Substitutions in a minibinder against ribonuclease 3

Our target was the RNase III domain of ribonuclease 3 from Corynebacterium glutamicum.

Target sequence: VDHQPLLDHLGVDIQRDLLVLALTHRSFANENGMLPNNERLEFLGDAVLGLSVANKLYEQYPSSPESDVSKMRASIVSRYGLADIAREIDLGNHILLGKGELLTEGRSKDSILADTTEALFGAIFRQHG

Starting binder: MTKIERMFNRAKRAVEEADRDGATVEEAERIIDMLDDVLDDLNDQMRRHGEYASAADAQYYFDAKQLRRDAGRLRREAQARAAQ

Every structure and binding outcome here was predicted by computer, and nothing was measured in the laboratory.

We began with F62→L, in the binder's third helix, where the phenylalanine lay against the target's R73, A74 and V77. Predicted affinity decreased, and we kept the starting design as the running best. The mutant could not be placed reliably on the target, perhaps because leucine covers less of that patch than a broad ring does.

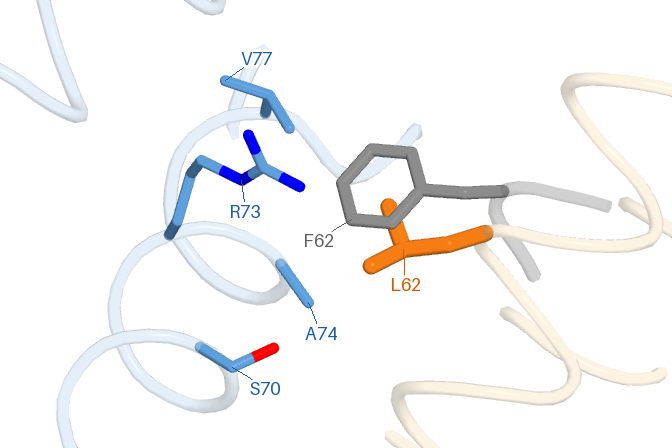
F62→L near the target's S70, R73, A74 and V77, with the old side chain in gray, the new one in orange and target residues in blue. These views use one predicted model apiece and draw its polar contacts as dashes; some don't hold up in repeat predictions, and the text doesn't count them.

Next came M46→V/G72→F. In the binder's second helix, M46 touched the target's A74, while G72, in the third, had no lasting contact. This mutant was predicted to bind better and became the running best. Valine now met the target's S78 and Y80, and phenylalanine reached its E39. Elsewhere, binder N43 gained a hydrogen bond to target D110, binder E51 paired with target K71, and binder Y52 settled against target A74, although hydrogen bonds from binder A53 and Y61 to target K71 and R79 disappeared. The interface seems to have resettled, and we cannot credit either substitution alone.

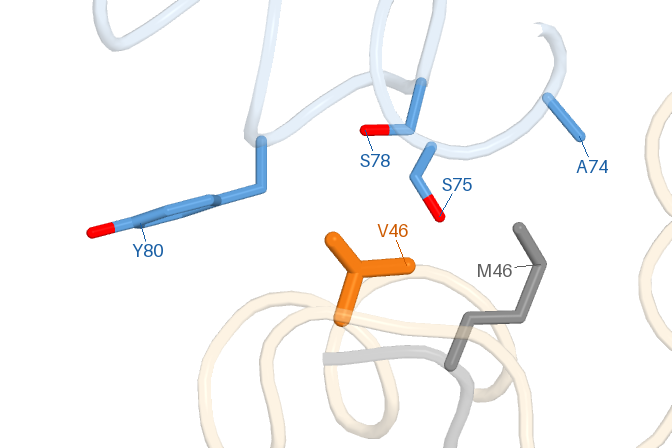
M46→V with the target's A74, S75, S78 and Y80.

We then tried N43→H/R75→H. Binder N43 rested against the target's R79 and Y80, hydrogen-bonding to the Y80 backbone and to D110. Binder R75 formed a salt bridge with target E39 while touching the like-charged R26. Predicted affinity fell sharply, and the pair was dropped. No dependable binding arrangement emerged. Histidine has a different shape from asparagine and is shorter than arginine and mostly uncharged, so either substitution could have been responsible.

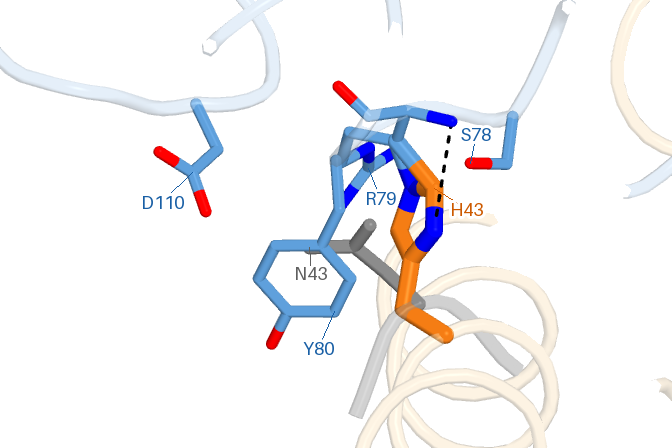
N43→H with the target's S78, R79, Y80 and D110.

In the loop between the binder's second and third helices, Y52→W replaced a tyrosine that touched the target's A74. The mutant was predicted to bind much worse, so tyrosine stayed. Its position on the target was uncertain, and one possibility is that the larger double ring did not fit.

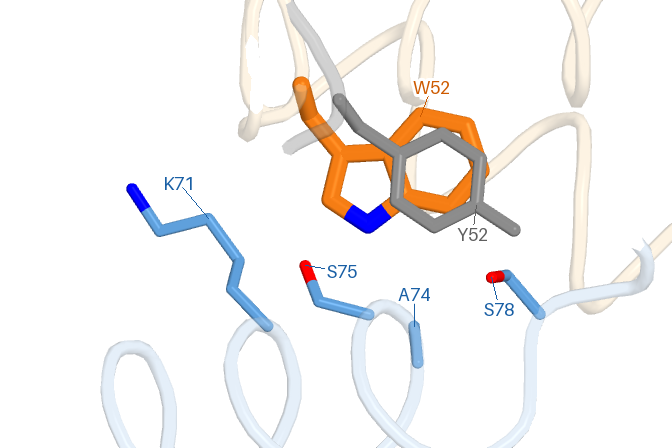
Y52→W with the target's K71, A74, S75 and S78.

F72→H changed the binder ring that lay against the target's E39. The result was a large decrease in predicted affinity, and we kept phenylalanine. With no trustworthy model of this complex, we can only suggest that a smaller, more polar ring made a poorer cover for the glutamate's carbon chain.

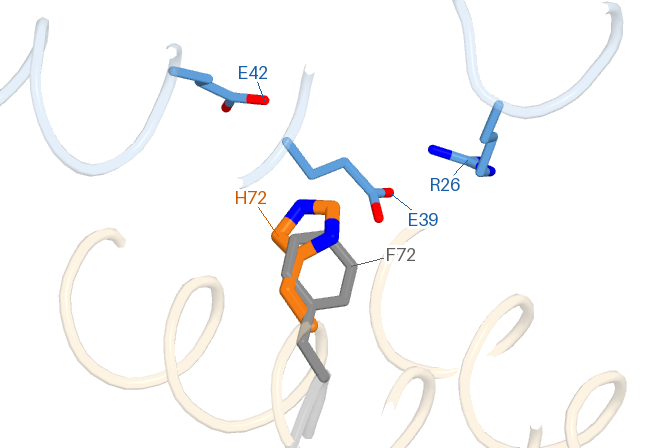
F72→H with the target's R26, E39 and E42.

Y61→F removed a hydroxyl in the binder's third helix. The tyrosine touched the target's V77 and S78 and hydrogen-bonded to the V77 backbone. Predicted affinity increased, giving us a new running best. Phenylalanine kept both neighbors and also reached target A74. This came despite losing the hydrogen bond, along with a salt bridge between binder E29 and target R26, which was now near the like-charged binder R68. A fully nonpolar ring probably sat more comfortably on this largely hydrophobic patch.

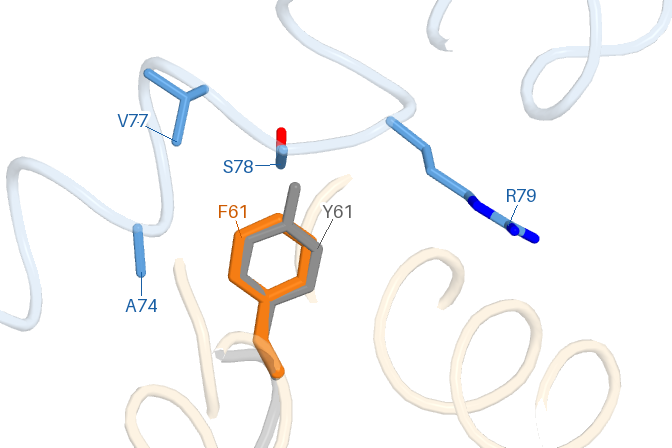
Y61→F with the target's A74, V77, S78 and R79.

With F61 in place, we returned to F62→L, where the ring still touched the target's R73, A74 and V77. This time the mutant was predicted to bind far worse, and it was set aside. Again it found no convincing placement. Seeing this in both backgrounds suggests that hydrophobicity alone was insufficient, and that the ring's size or shape mattered.

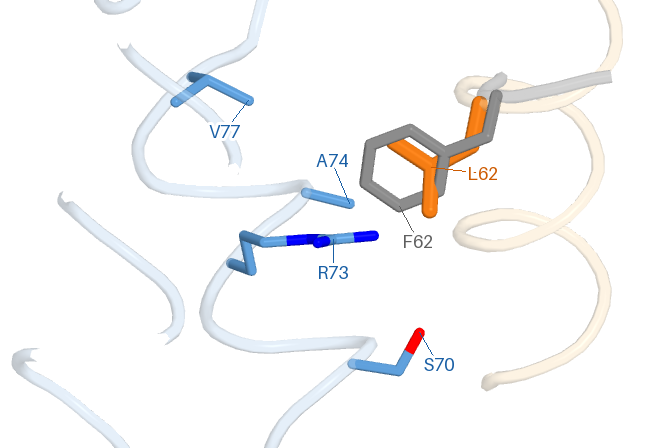
F62→L with the target's S70, R73, A74 and V77.

L39→Y/R47→T altered the binder's second helix. L39 leaned on the target's R79, while R47 lay along its Y80 and formed a salt bridge with D110. Predicted affinity went down, leaving the running best unchanged. Tyrosine still met R79, but threonine only grazed Y80 and lost the salt bridge. Binder N43 also came away from R79, although the bridge from binder E29 to target R26 returned. Losing arginine's reach and charge is a plausible cause, but the tyrosine may have contributed.

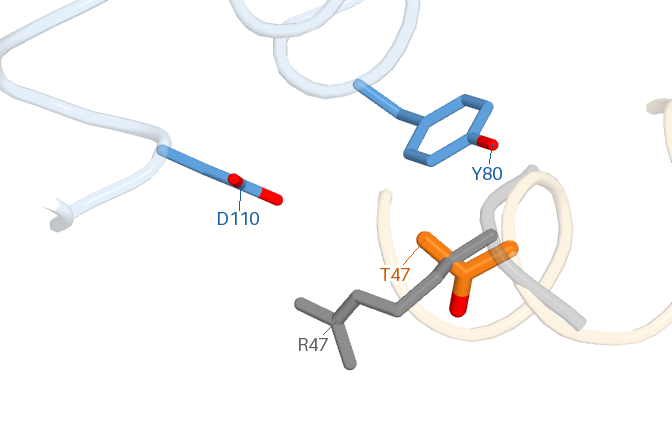
R47→T with the target's Y80 and D110.

F72→Y added a hydroxyl to the binder ring beside the target's E39. Predicted affinity dropped steeply, and phenylalanine remained. The complex could not be modelled with any certainty. Both a smaller and a larger polar ring had now fared badly, which points to a preference for a nonpolar one, though the contacts do not show why.

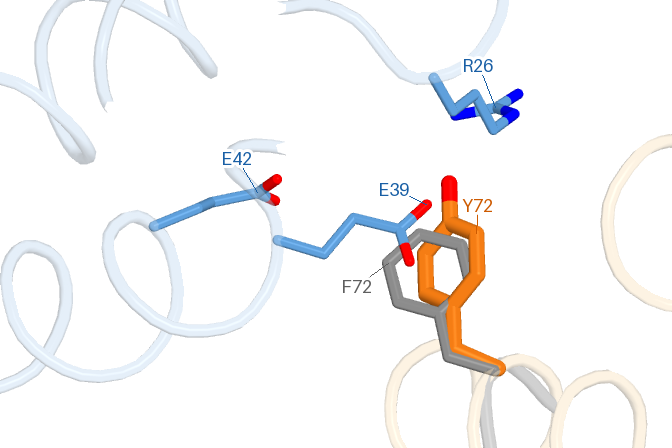
F72→Y laid onto the earlier design's pose, with the target's R26, E39 and E42.

Then came R69→F, in the binder's third helix. The arginine touched the target's F43 and formed a salt bridge with its D46. This mutant was predicted to bind far better and took over as the running best. The new ring lay across the target's E42, F43 and D46. That stretch looks acidic in sequence, but F43 and the carbon portions of its neighbors offer nonpolar surface. Covering it was apparently worth more than the salt bridge.

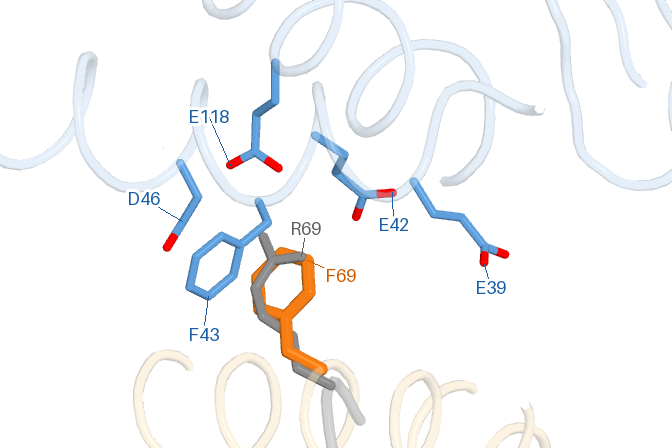
R69→F with the target's E39, E42, F43, D46 and E118.

We followed with F69→Y, on that same ring over the target's E42, F43 and D46. Predicted affinity decreased, so we retained F69. Tyrosine preserved those contacts and even added hydrogen bonds to D46 and the backbone of E42. Why didn't they help? A hydroxyl and its partners must give up water to meet, and the new bonds may not have repaid that cost.

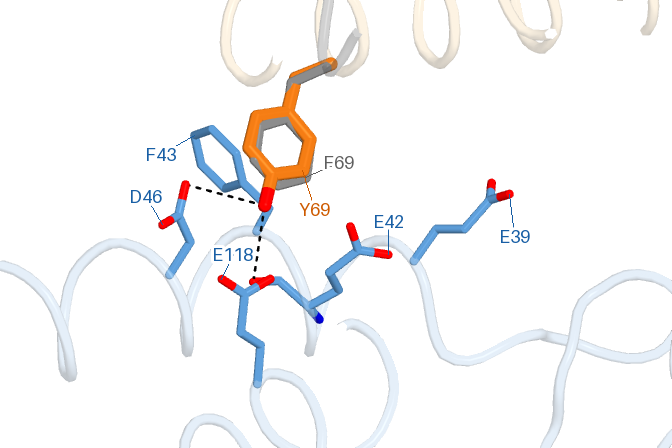
F69→Y with the target's E39, E42, F43, D46 and E118.

L39→A shortened the binder side chain resting on the target's R79. The mutant was predicted to bind worse and was not carried forward. Alanine still touched R79, but binder Y52 lost its backbone hydrogen bond to target K71, binder A58 left K71, and binder F61 left target A74. Leucine's bulk may have helped hold the binder at an angle that supported these more distant contacts.

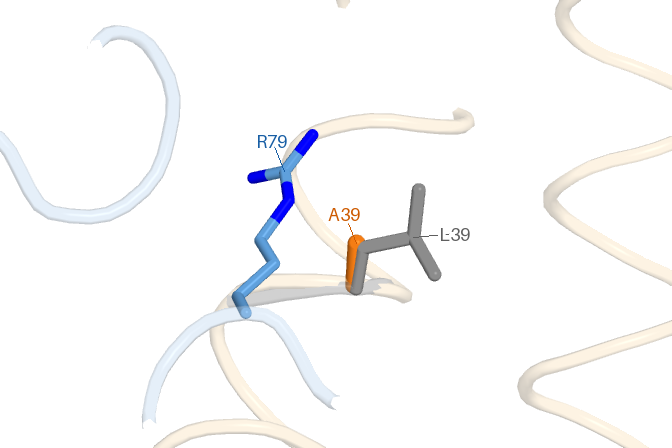
L39→A with the target's R79.

R68→Y replaced a third-helix arginine that, in the running best, formed salt bridges with the target's E42 and D115, while sitting near its positive R79. We saw a large fall in predicted affinity and kept the arginine. The mutant had no well-defined position on the target. Unlike at binder position 69, the charge here seems to have been needed, even with a like charge nearby.

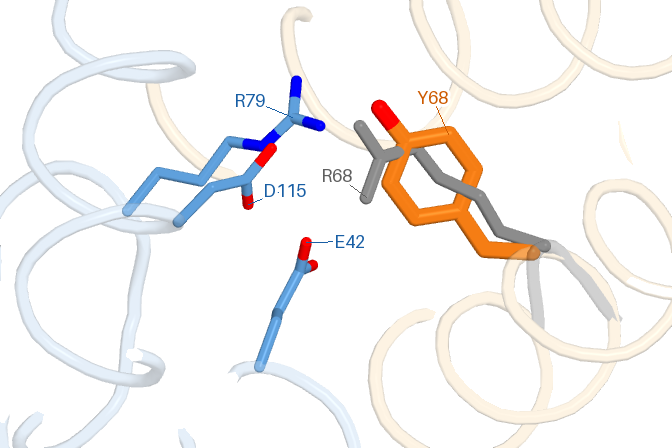
R68→Y laid onto the earlier design's pose, with the target's E42, R79 and D115.

A58→L enlarged a small residue of the binder's third helix that touched the target's K71. It was predicted to bind much worse, and alanine stayed. Leucine reached both K71 and A74 on the target, but binder Y52 lost its backbone hydrogen bond to K71 and its contact with target S78. The extra bulk probably pushed the neighboring loop out of place.

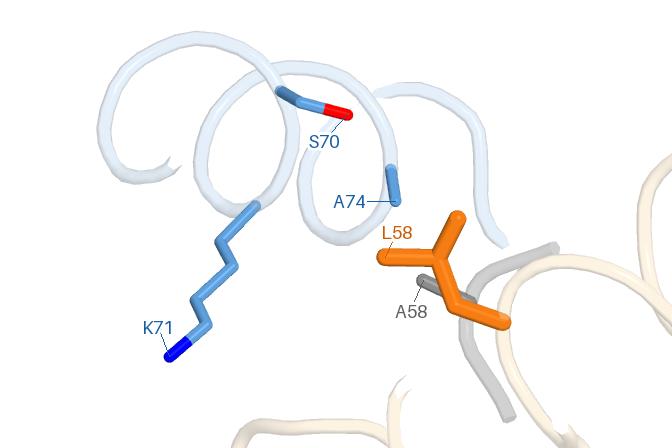
A58→L with the target's S70, K71 and A74.

F61→Y put the hydroxyl back on the binder ring that covered the target's A74, V77 and S78. Predicted affinity declined, and the running best held. Tyrosine regained its hydrogen bond to the V77 backbone but no longer touched A74. This mirrored the earlier substitution, supporting the idea that nonpolar contact counted for more here than the hydrogen bond.

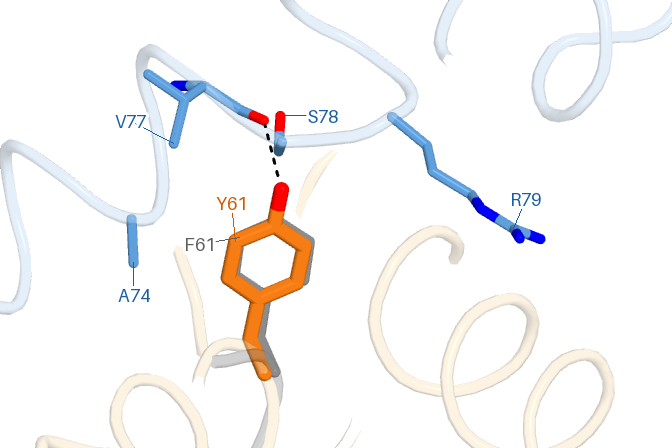
F61→Y with the target's A74, V77, S78 and R79.

R47→M/E51→I exchanged charged binder residues for hydrophobic ones. R47 touched the target's Y80 and paired with its D110, while E51, in the loop, paired with target K71. The mutant was predicted to bind worse, and we kept neither substitution. Methionine still met Y80 and isoleucine met K71, but both salt bridges were gone, as was the backbone hydrogen bond from binder Y52 to K71. Nonpolar contact apparently did not make up for them, though we cannot divide the effect between the substitutions.

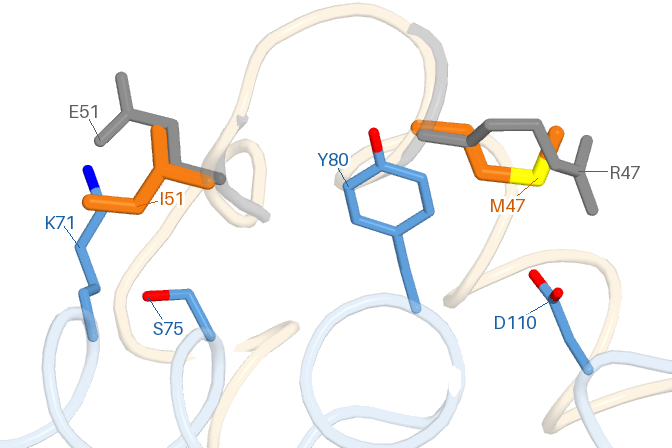
R47→M/E51→I with the target's K71, S75, Y80 and D110.

The best design overall therefore carried M46→V/Y61→F/R69→F/G72→F. It was predicted to bind far better than the start, and its interface was modelled with confidence.

Final binder: MTKIERMFNRAKRAVEEADRDGATVEEAERIIDMLDDVLDDLNDQVRRHGEYASAADAQYFFDAKQLRFDAFRLRREAQARAAQ

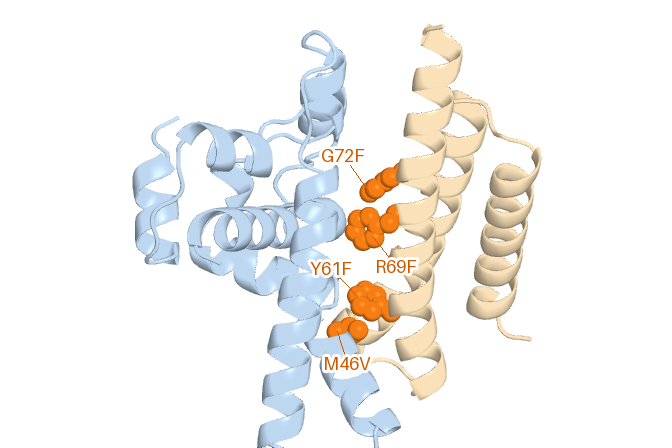
The whole final complex, with the target in pale blue, the binder in pale orange and side chains that differ from the start as orange spheres.

So what does this target want from a binder? The predictions favored phenylalanines along the binder's third helix: F61 and F62 over the target's patch around A74 and V77, F69 over its F43, and F72 against its E39. They also favored keeping binder L39 against target R79, a small residue at binder position 58, and tyrosine over tryptophan at 52.

Around those nonpolar contacts, the predictions favored complementary charges, most clearly binder R68 facing the target's E42 and D115. Binder N43, V46, R47, E51 and R75 belonged to the preferred design too, but were changed only in pairs. The salt bridges from binder E29 to target R26, binder D36 and D40 to target R79, and binder K65 to target D46 and E118 were never tested directly.

The substitutions to avoid, by these predictions, were polar rings at binder positions 61, 69 and 72, leucine at 62, alanine at 39, extra bulk at 52 or 58, and tyrosine in place of the charge at 68.